# Redesigning a minibinder against a penicillinase repressor

The target was a penicillinase repressor from Planctomycetia, with this sequence: MARKKPTERLAAGEINILRLLWDLGASTLSAAHAEMVRRGEQVGYTTVQTRLERLVAKNVVTKTSDRPAKYQAAIAPDDVSGPLLDLLLERVSGAVPLFAQLIQDPALTSADLAEMKRLIAEAERNREPEAPKPEKKR

The starting design was a minibinder of 84 residues: SRARARRVGELIADVDLLIEKIQGGRATAREARRTLDAIKRLVREVAEGDFTDPEFRAKIEVVEGLIPILEVYVKARERAARAQ

Folding the sequences together gives this model.
């Protein structure tokens, strides 16, 4: 039986909770919230609840039938079949590509920007190495 | 090994979190450096391990391609932080 795949991107707060569940194992909402606060997260109880329920909806976490319910990771960190990597690639290649964000940073000088644009163009050529590009020369 | 596979999964999650902070404008120069370092470690762990799936390796190569671009970015952020 193939493992369930995540159905959509994870927000940063959801990734934090996934990592917490990998450390703790199956946890109640109360235990998860307490541990996040202990680790210095400034997060409310209802925020943790909302994030856990979103992770359940995304097939990343399962909710048990215990009373109170426990939440446990449905994706193991040692599962290298690609679901975690697919989520990362979607973040860097989605509607707002990482490079578009980076090149707008005011810390970049004009020289920095020129070098980054050159490197981005080089990376795009190397993604398709099997055929020479017929119209471009470096 | 299973321990290396776990580290790789954790590194992928770490990189994803750090990239989200950068995209949200909430990353410090130090966090930007950590992003670059985490990507480098991820690539190294995969290279040293027994990860033979060609689709997985192709996806890691996309992530590896970020390294030279992020080098420029991180150095710029660090330069700006020192000027403050």
């Amino acid at each position: 039986m193939a493992r369930k795949k995540p159905t959509e991107r994870l927000a940063a707060g959801e990734i934090n909770i996934l990592r917490l569940l990998w450390d703790l194992g199956a946890s109640t909402l109360s235990a998860a919230h307490a541990e996040m606060v202990r680790r210095g997260e400034q997060v409310g109880y209802t925020t943790v609840q909302t994030r856990l329920e979103r992770l359940v909806a995304k097939n990343v976490v399962t909710k048990t039938s215990d009373r109170p319910a426990k939440y446990q990771a449905a994706i193991a960190p040692d599962d290298v079949s690609g679901p975690l990597l697919d989520l990362l690639l979607e973040r860097v290649s989605g509607a707002v590509p990482l490079f578009a964000q980076l090149i707008q940073d005011p810390a970049l000088t004009s020289a920095d920007l020129a070098e980054m644009k050159r490197l981005i163009a080089e990376a795009e050529r190397n993604r398709e190495p099997e055929a020479p590009k017929p119209e471009k020369k470096r | 090994s299973r321990a290396r596979a776990r580290r790789v999964g954790e590194l992928i999650a770490d990189v994803d979190l750090l990239i989200e902070k950068i995209q949200g404008g909430r990353a410090t120069a130090r966090e930007a450096r950590r992003t670059l370092d985490a990507i480098k470690r991820l690539v190294r762990e995969v290279a040293e391990g027994d990860f033979t799936d060609p689709e997985f390796r192709a996806k890691i190569e996309v992530v590896e391609g970020l390294i030279p671009i992020l080098e420029v970015y991180v150095k710029a952020r660090e330069r700006a932080a020192r000027a403050q």

The site was mostly helical. The binder's first helix lay along the target's I15, R19, W22 and the stretch from P77 to V92. Its third helix crossed the target's L85, L89, L98, F99 and L102, then reached the acidic D105 and D112 and the hydrophobic M116, L119 and I120.

All structures and binding outcomes here were predicted by computer from the modelled interface, not measured. A script chose the changes, and each mutant was made from and compared with the working design, the best one up to that point.

1. Changing K to L at position 59 and I to L at position 69 was expected to reduce affinity sharply. Both positions sat in the third helix. K59 had rested against the target's L85 and L89 and formed a salt bridge with D86, whereas leucine touched L89 and V92 and had no charge to offer. L69 kept isoleucine's contacts with the target's F99, L119 and I120 and added M116. Losing the lysine looked the likelier cause, although the pair could not be separated here. The starting design remained the working design.

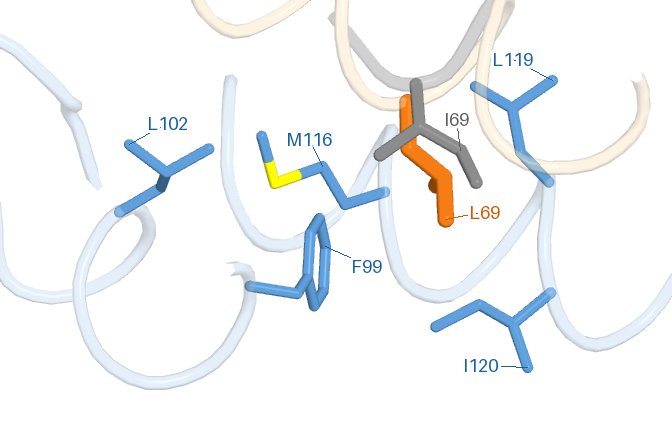
I to L at position 69 beside the target's F99, M116, L119 and I120, with the old side chain gray, the new one orange and target residues blue. Dashes in these pictures mark polar contacts in a single prediction; a bond that most other predictions lack is treated as absent in the text.

2. With F to Y at position 56 and R to I at position 77, affinity was expected to fall steeply. F56 had leaned on the target's V80 and L85, and R77 had paired with its D105. The mutant could not be placed reliably on the target, so its contacts were unknown. A hydroxyl in a greasy spot and the loss of a charge partner were both plausible costs. Neither change was kept.

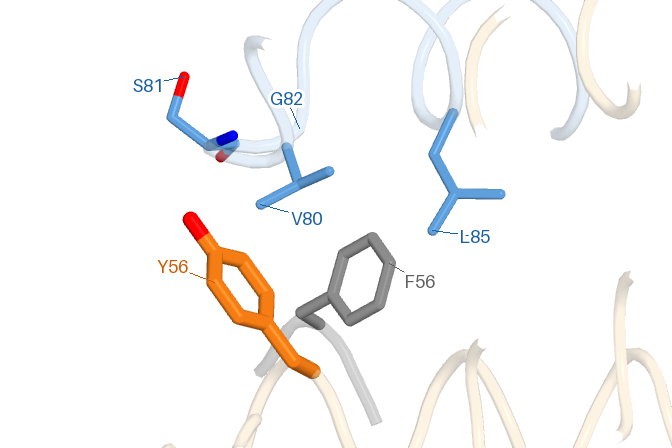
F to Y at position 56 near the target's V80, S81, G82 and L85, with the mutant laid onto the earlier design's pose.

3. R to Q at position 79, together with A to E at position 80, was expected to reduce affinity. Near the end of the third helix, R79 had formed a salt bridge with the target's D112, while glutamine found no lasting partner. E80 still touched the target's A107, as alanine had, but brought a negative charge close to D105. Both changes probably made the binder a poorer match for this acidic patch, and both were dropped.

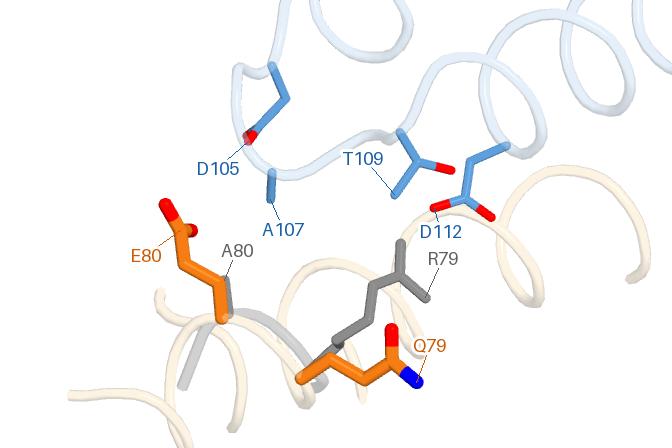
R to Q at position 79 and A to E at position 80, with the target's D105, A107, T109 and D112.

4. A single change in the first helix, E to L at position 10, was expected to enhance affinity. The glutamate had touched the target's W22 but sat near the like charge of its D23. Leucine stayed against W22 and also reached R19 and P77. The benefit presumably came from removing the repulsion and covering the tryptophan and proline with a nonpolar side chain. This mutant became the working design.

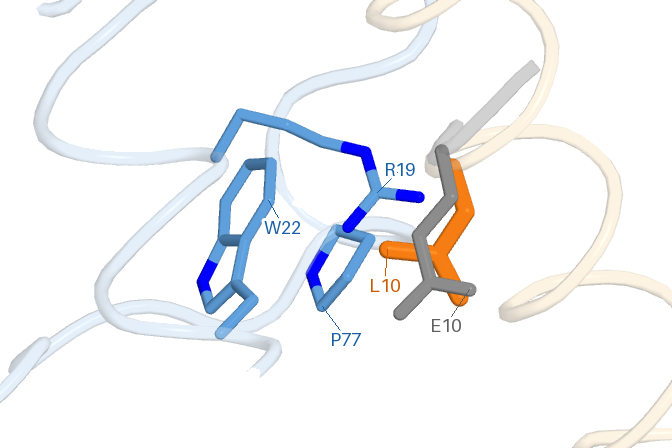
E to L at position 10, with the target's R19, W22 and P77.

5. Weaker binding was expected from D to E at position 16 combined with A to R at position 76. E16 preserved aspartate's contact with the target's L88 and its salt bridge with R91, and added L87. A76 had touched the target's L108; arginine also reached A107 and paired with D112. However, the binder's R79 lost its own bridge to D112, so the new pair may merely have replaced an old one. The binder's Q23 also lost a hydrogen bond to the target's backbone. The working design stayed as it was.

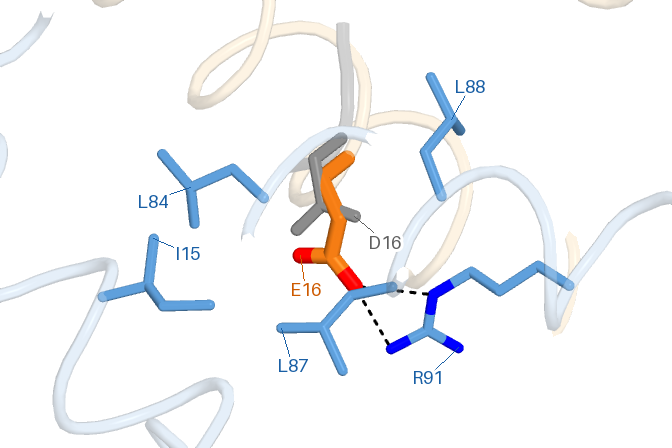
D to E at position 16, with the target's I15, L84, L87, L88 and R91.

6. The mutant with R to A at position 6 and D to S at position 14 was expected to lose much of its affinity. R6 had lain against the target's P77, and D14 had formed a salt bridge with its R19. Neither smaller replacement held a contact, and the binder's L10 came away from W22 and P77. The two original residues may have helped seat this end of the first helix, and both were retained.

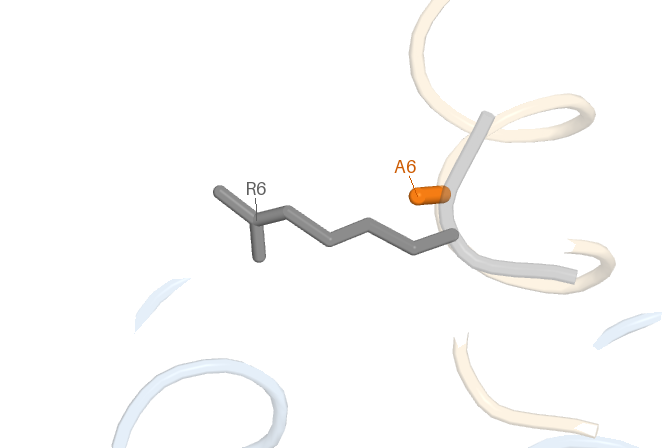
R to A at position 6, with the old binder laid onto the new pose and no target residue close enough to be drawn.

7. On its own, D to Y at position 16 was expected to leave affinity about the same. Aspartate had touched the target's L88 and paired with R91. Tyrosine gave up that salt bridge but spread across the target's A12, I15, L87, L88 and R91. Elsewhere, the binder's K21 gained a bridge to the target's E41, while K59 lost its bridge to D86. Gains and losses apparently cancelled, and the change was not adopted.

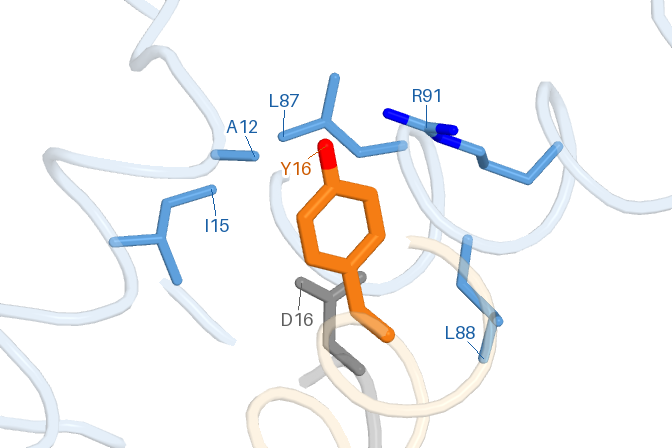
D to Y at position 16, with the target's A12, I15, L87, L88 and R91.

8. Changing V to K at position 72 was expected to reduce affinity. Valine had fitted against the target's D112 and M116 from the third helix. Lysine touched E115 and M116 instead, but formed no salt bridge despite its acidic neighbours. A long, flexible, charged side chain probably suited this spot less well than a compact nonpolar one. Valine stayed.

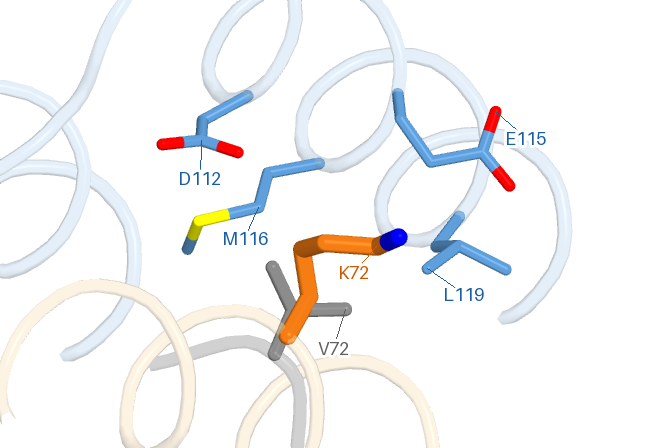
V to K at position 72, with the target's D112, E115, M116 and L119.

9. A large drop in affinity was expected for G to I at position 9. Glycine had only grazed the target's P77, S81 and L84. Isoleucine reached the target's W22, but the binder's L10 lost P77, I12 lost S81 and I19 lost L88. This suggested that the first helix passed too close to the target here to carry a bulky side chain without shifting. The change was discarded.

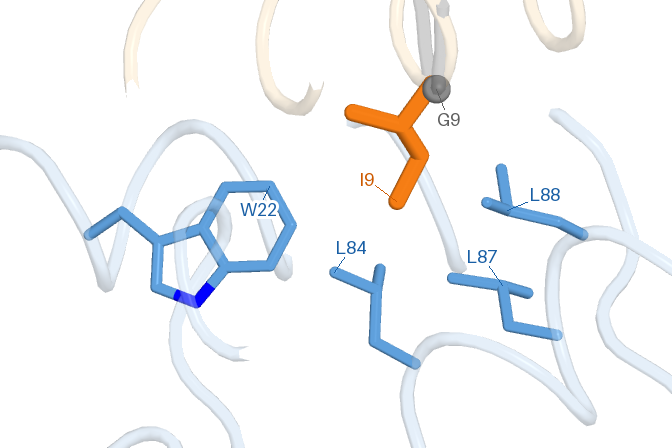
G to I at position 9 with the target's W22, L84, L87 and L88, the old binder laid onto the new pose.

10. V to A at position 63 plus L to M at position 66 was expected to weaken binding greatly. In the third helix, V63 had met the target's L88, which alanine no longer reached. M66 touched the same V92 and F99 as leucine had. A gap at position 63 was the more visible explanation, though methionine's extra flexibility could also have contributed. Neither change went forward.

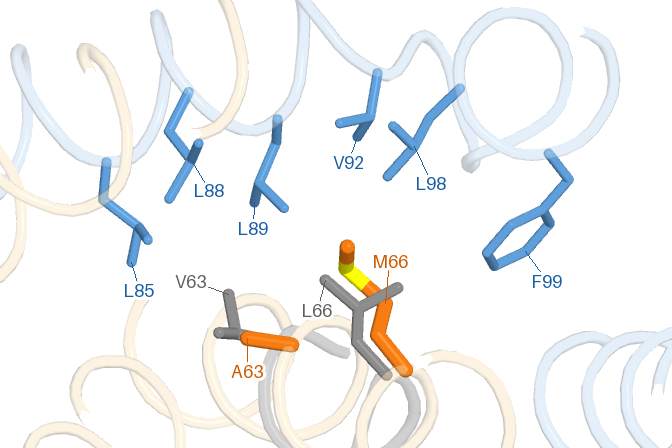
V to A at position 63 and L to M at position 66, with the target's L85, L88, L89, V92, L98 and F99.

11. Two conservative changes, I to L at position 12 and V to I at position 15, were expected to enhance affinity. Their partners on the target stayed the same: S81, L84 and L85 for position 12, and L88 for position 15. Nearby, the binder's D16 gained a hydrogen bond to the backbone of L88, and Q23 gained one with Q101. A closer fit along the leucine-rich surface was a reasonable inference, but neither change could take sole credit. Both entered the working design.

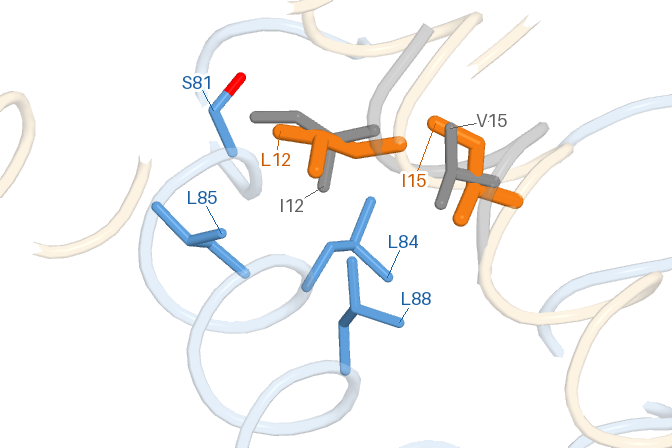
I to L at position 12 and V to I at position 15, with the target's S81, L84, L85 and L88.

12. When D to Y at position 16 was paired with Q to A at position 23, affinity was expected to rise. D16 had touched the target's L87 and hydrogen-bonded to the backbone of L88; tyrosine covered the target's A12, I15 and L87. Alanine gave up glutamine's hydrogen bonds with R91 and Q101 and its contact with L98, but still touched R91. The binder's E20 now formed a salt bridge with that arginine. Tyrosine alone had made little difference in an earlier design, so it may have needed the smaller residue at 23 or the new ones at 12 and 15. This mutant became the working design.

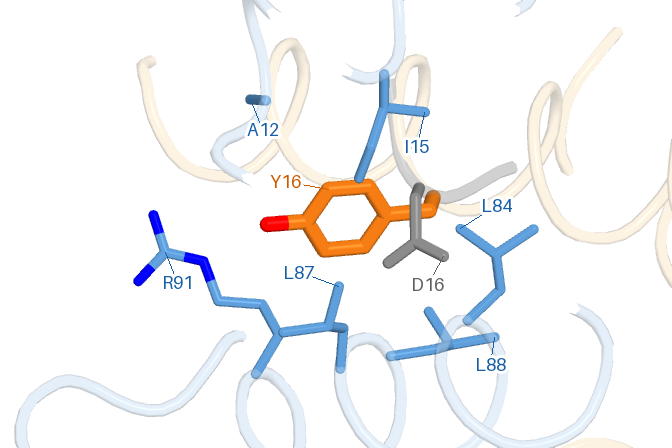
D to Y at position 16, with the target's A12, I15, L84, L87, L88 and R91.

13. Little change in affinity was expected from A to R at position 5 with R to E at position 41. R5 touched the target's D78, just as alanine had, without making a salt bridge. Position 41, in the binder's second helix, had no stable contact with the target before or after its charge was reversed. The interface was essentially unaltered, and the working design stood.

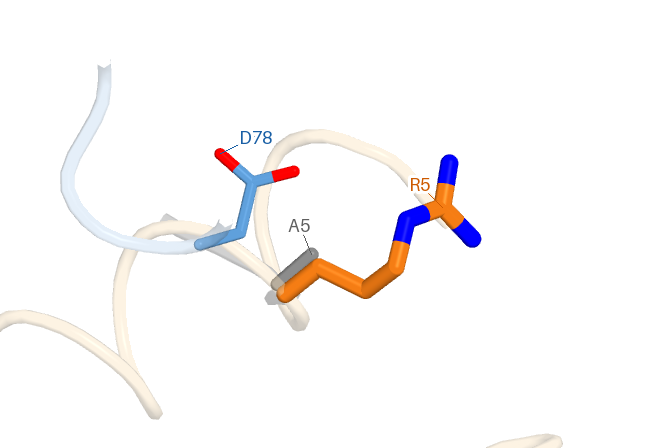
A to R at position 5, with the target's D78.

14. Combining A to R at position 5 with I to L at position 69 was expected to keep affinity roughly level. R5 again touched the target's D78. L69 held on to the target's F99 and I120 and exchanged L119 for M116, which the binder's Y73 no longer touched. This pocket seemed to accept either isomer, which pointed further toward position 59 as the source of the first mutant's predicted loss. Neither change was carried forward.

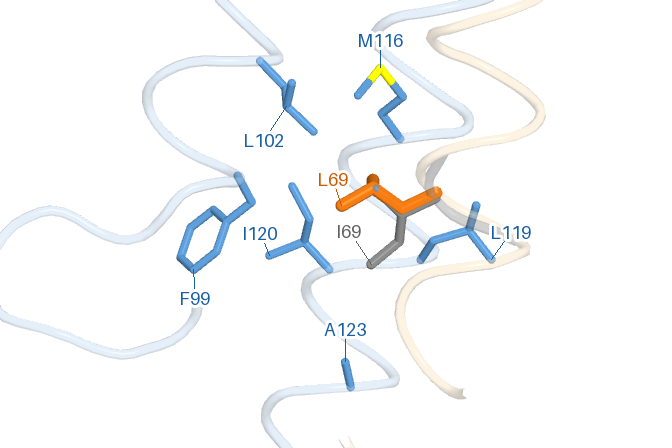
I to L at position 69, with the target's F99, L102, M116, L119, I120 and A123.

15. R to L at position 6 and I to D at position 22 were together expected to reduce affinity severely. R6 had hydrogen-bonded to the backbone of the target's W22 and lain against P77, while I22 had just brushed L98 and L102. No dependable bound structure emerged for the mutant. Leucine's side chain could not have made that hydrogen bond, and aspartate would have put a charge beside two leucines, so either may have been responsible. Both were rejected.

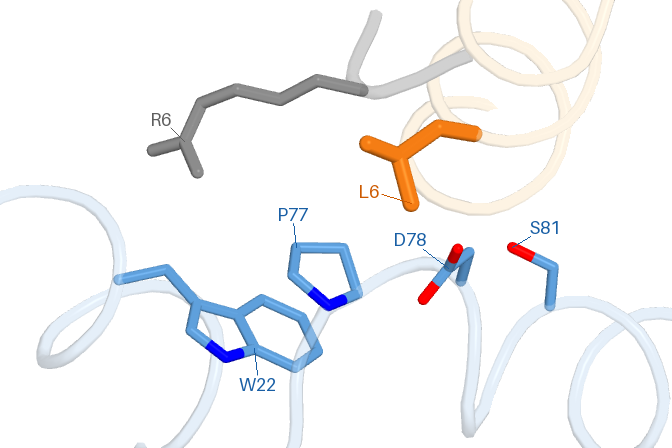
R to L at position 6, with the target's W22, P77, D78 and S81.

16. Affinity was expected to decline with L to P at position 70. Leucine had made only glancing contact with the target's L102, and proline made none that persisted. Contacts also shifted along the binder's first helix, where L17 lost the target's A12 and I19 lost L88 and R91. Proline lacks the backbone hydrogen that a helix relies on, so it may have distorted the third helix and disturbed its neighbour. Leucine was kept.

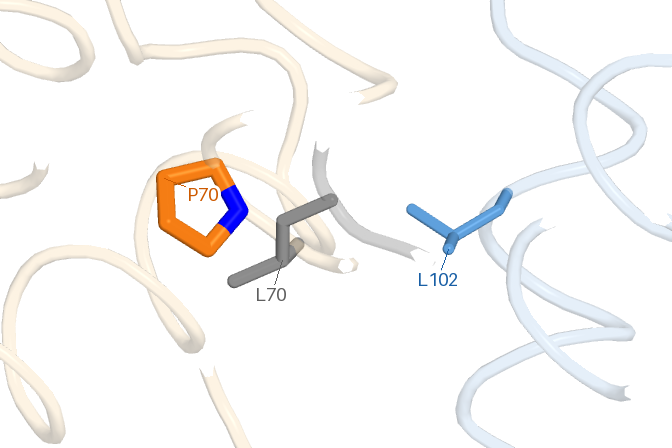
L to P at position 70, with the target's L102.

17. Changing G to F at position 9 and Y to L at position 73 was expected to cut affinity heavily. Where glycine had hardly met the target, phenylalanine pressed against R19, W22, V80 and L84, and the binder's A5, R6 and L10 lost D78, P77 and W22, respectively. L73 kept the target's L102 and M116 and added L108, but lost tyrosine's contact and hydrogen bond with D105. Crowding at position 9 would fit the earlier isoleucine result, though the missing hydroxyl may also have mattered. Neither change was kept.

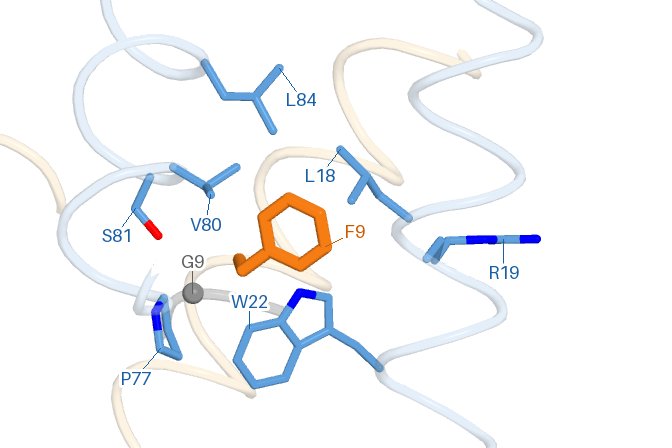
G to F at position 9, with the target's L18, R19, W22, P77, V80, S81 and L84.

The best design overall was mutant 12, with this sequence: SRARARRVGLLLADIYLLIEKIAGGRATAREARRTLDAIKRLVREVAEGDFTDPEFRAKIEVVEGLIPILEVYVKARERAARAQ

It carried E to L at position 10, I to L at position 12, V to I at position 15, D to Y at position 16 and Q to A at position 23, all in the first helix. Its interface was modelled with confidence, and it was expected to bind much more strongly than the starting design.

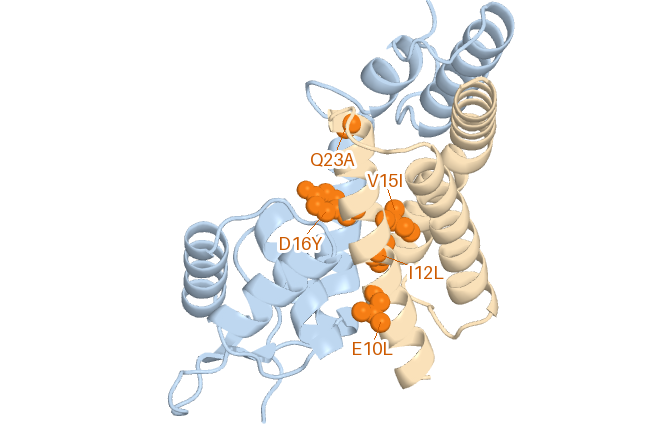
The whole final complex, with the target pale blue, the binder pale orange and the side chains that differ from the start as orange spheres.

For this target, the predictions favored a hydrophobic core edged with well-placed polar groups. In the binder's first helix, that meant leucine at 10 against the target's W22 and P77, leucine at 12 and isoleucine at 15 along its L84, L85 and L88, and tyrosine at 16 accompanied by alanine at 23. Position 9 did best as glycine. In the third helix, the favored design had nonpolar side chains at 56, 63, 66 and 72, and isoleucine at 69, where leucine also seemed acceptable.

Around that core, the predictions favored keeping R6 by the target's W22, D14 by R19, E20 by R91, K59 by D86, Y73 and R77 by D105, and R79 by D112, although none of these was changed in isolation. They argued against bulk at 9, proline at 70 and lysine at 72, and more tentatively against a smaller residue at 63 or an acid at 22 or 80. They also disfavored an acid at 10, where it sat next to the target's D23.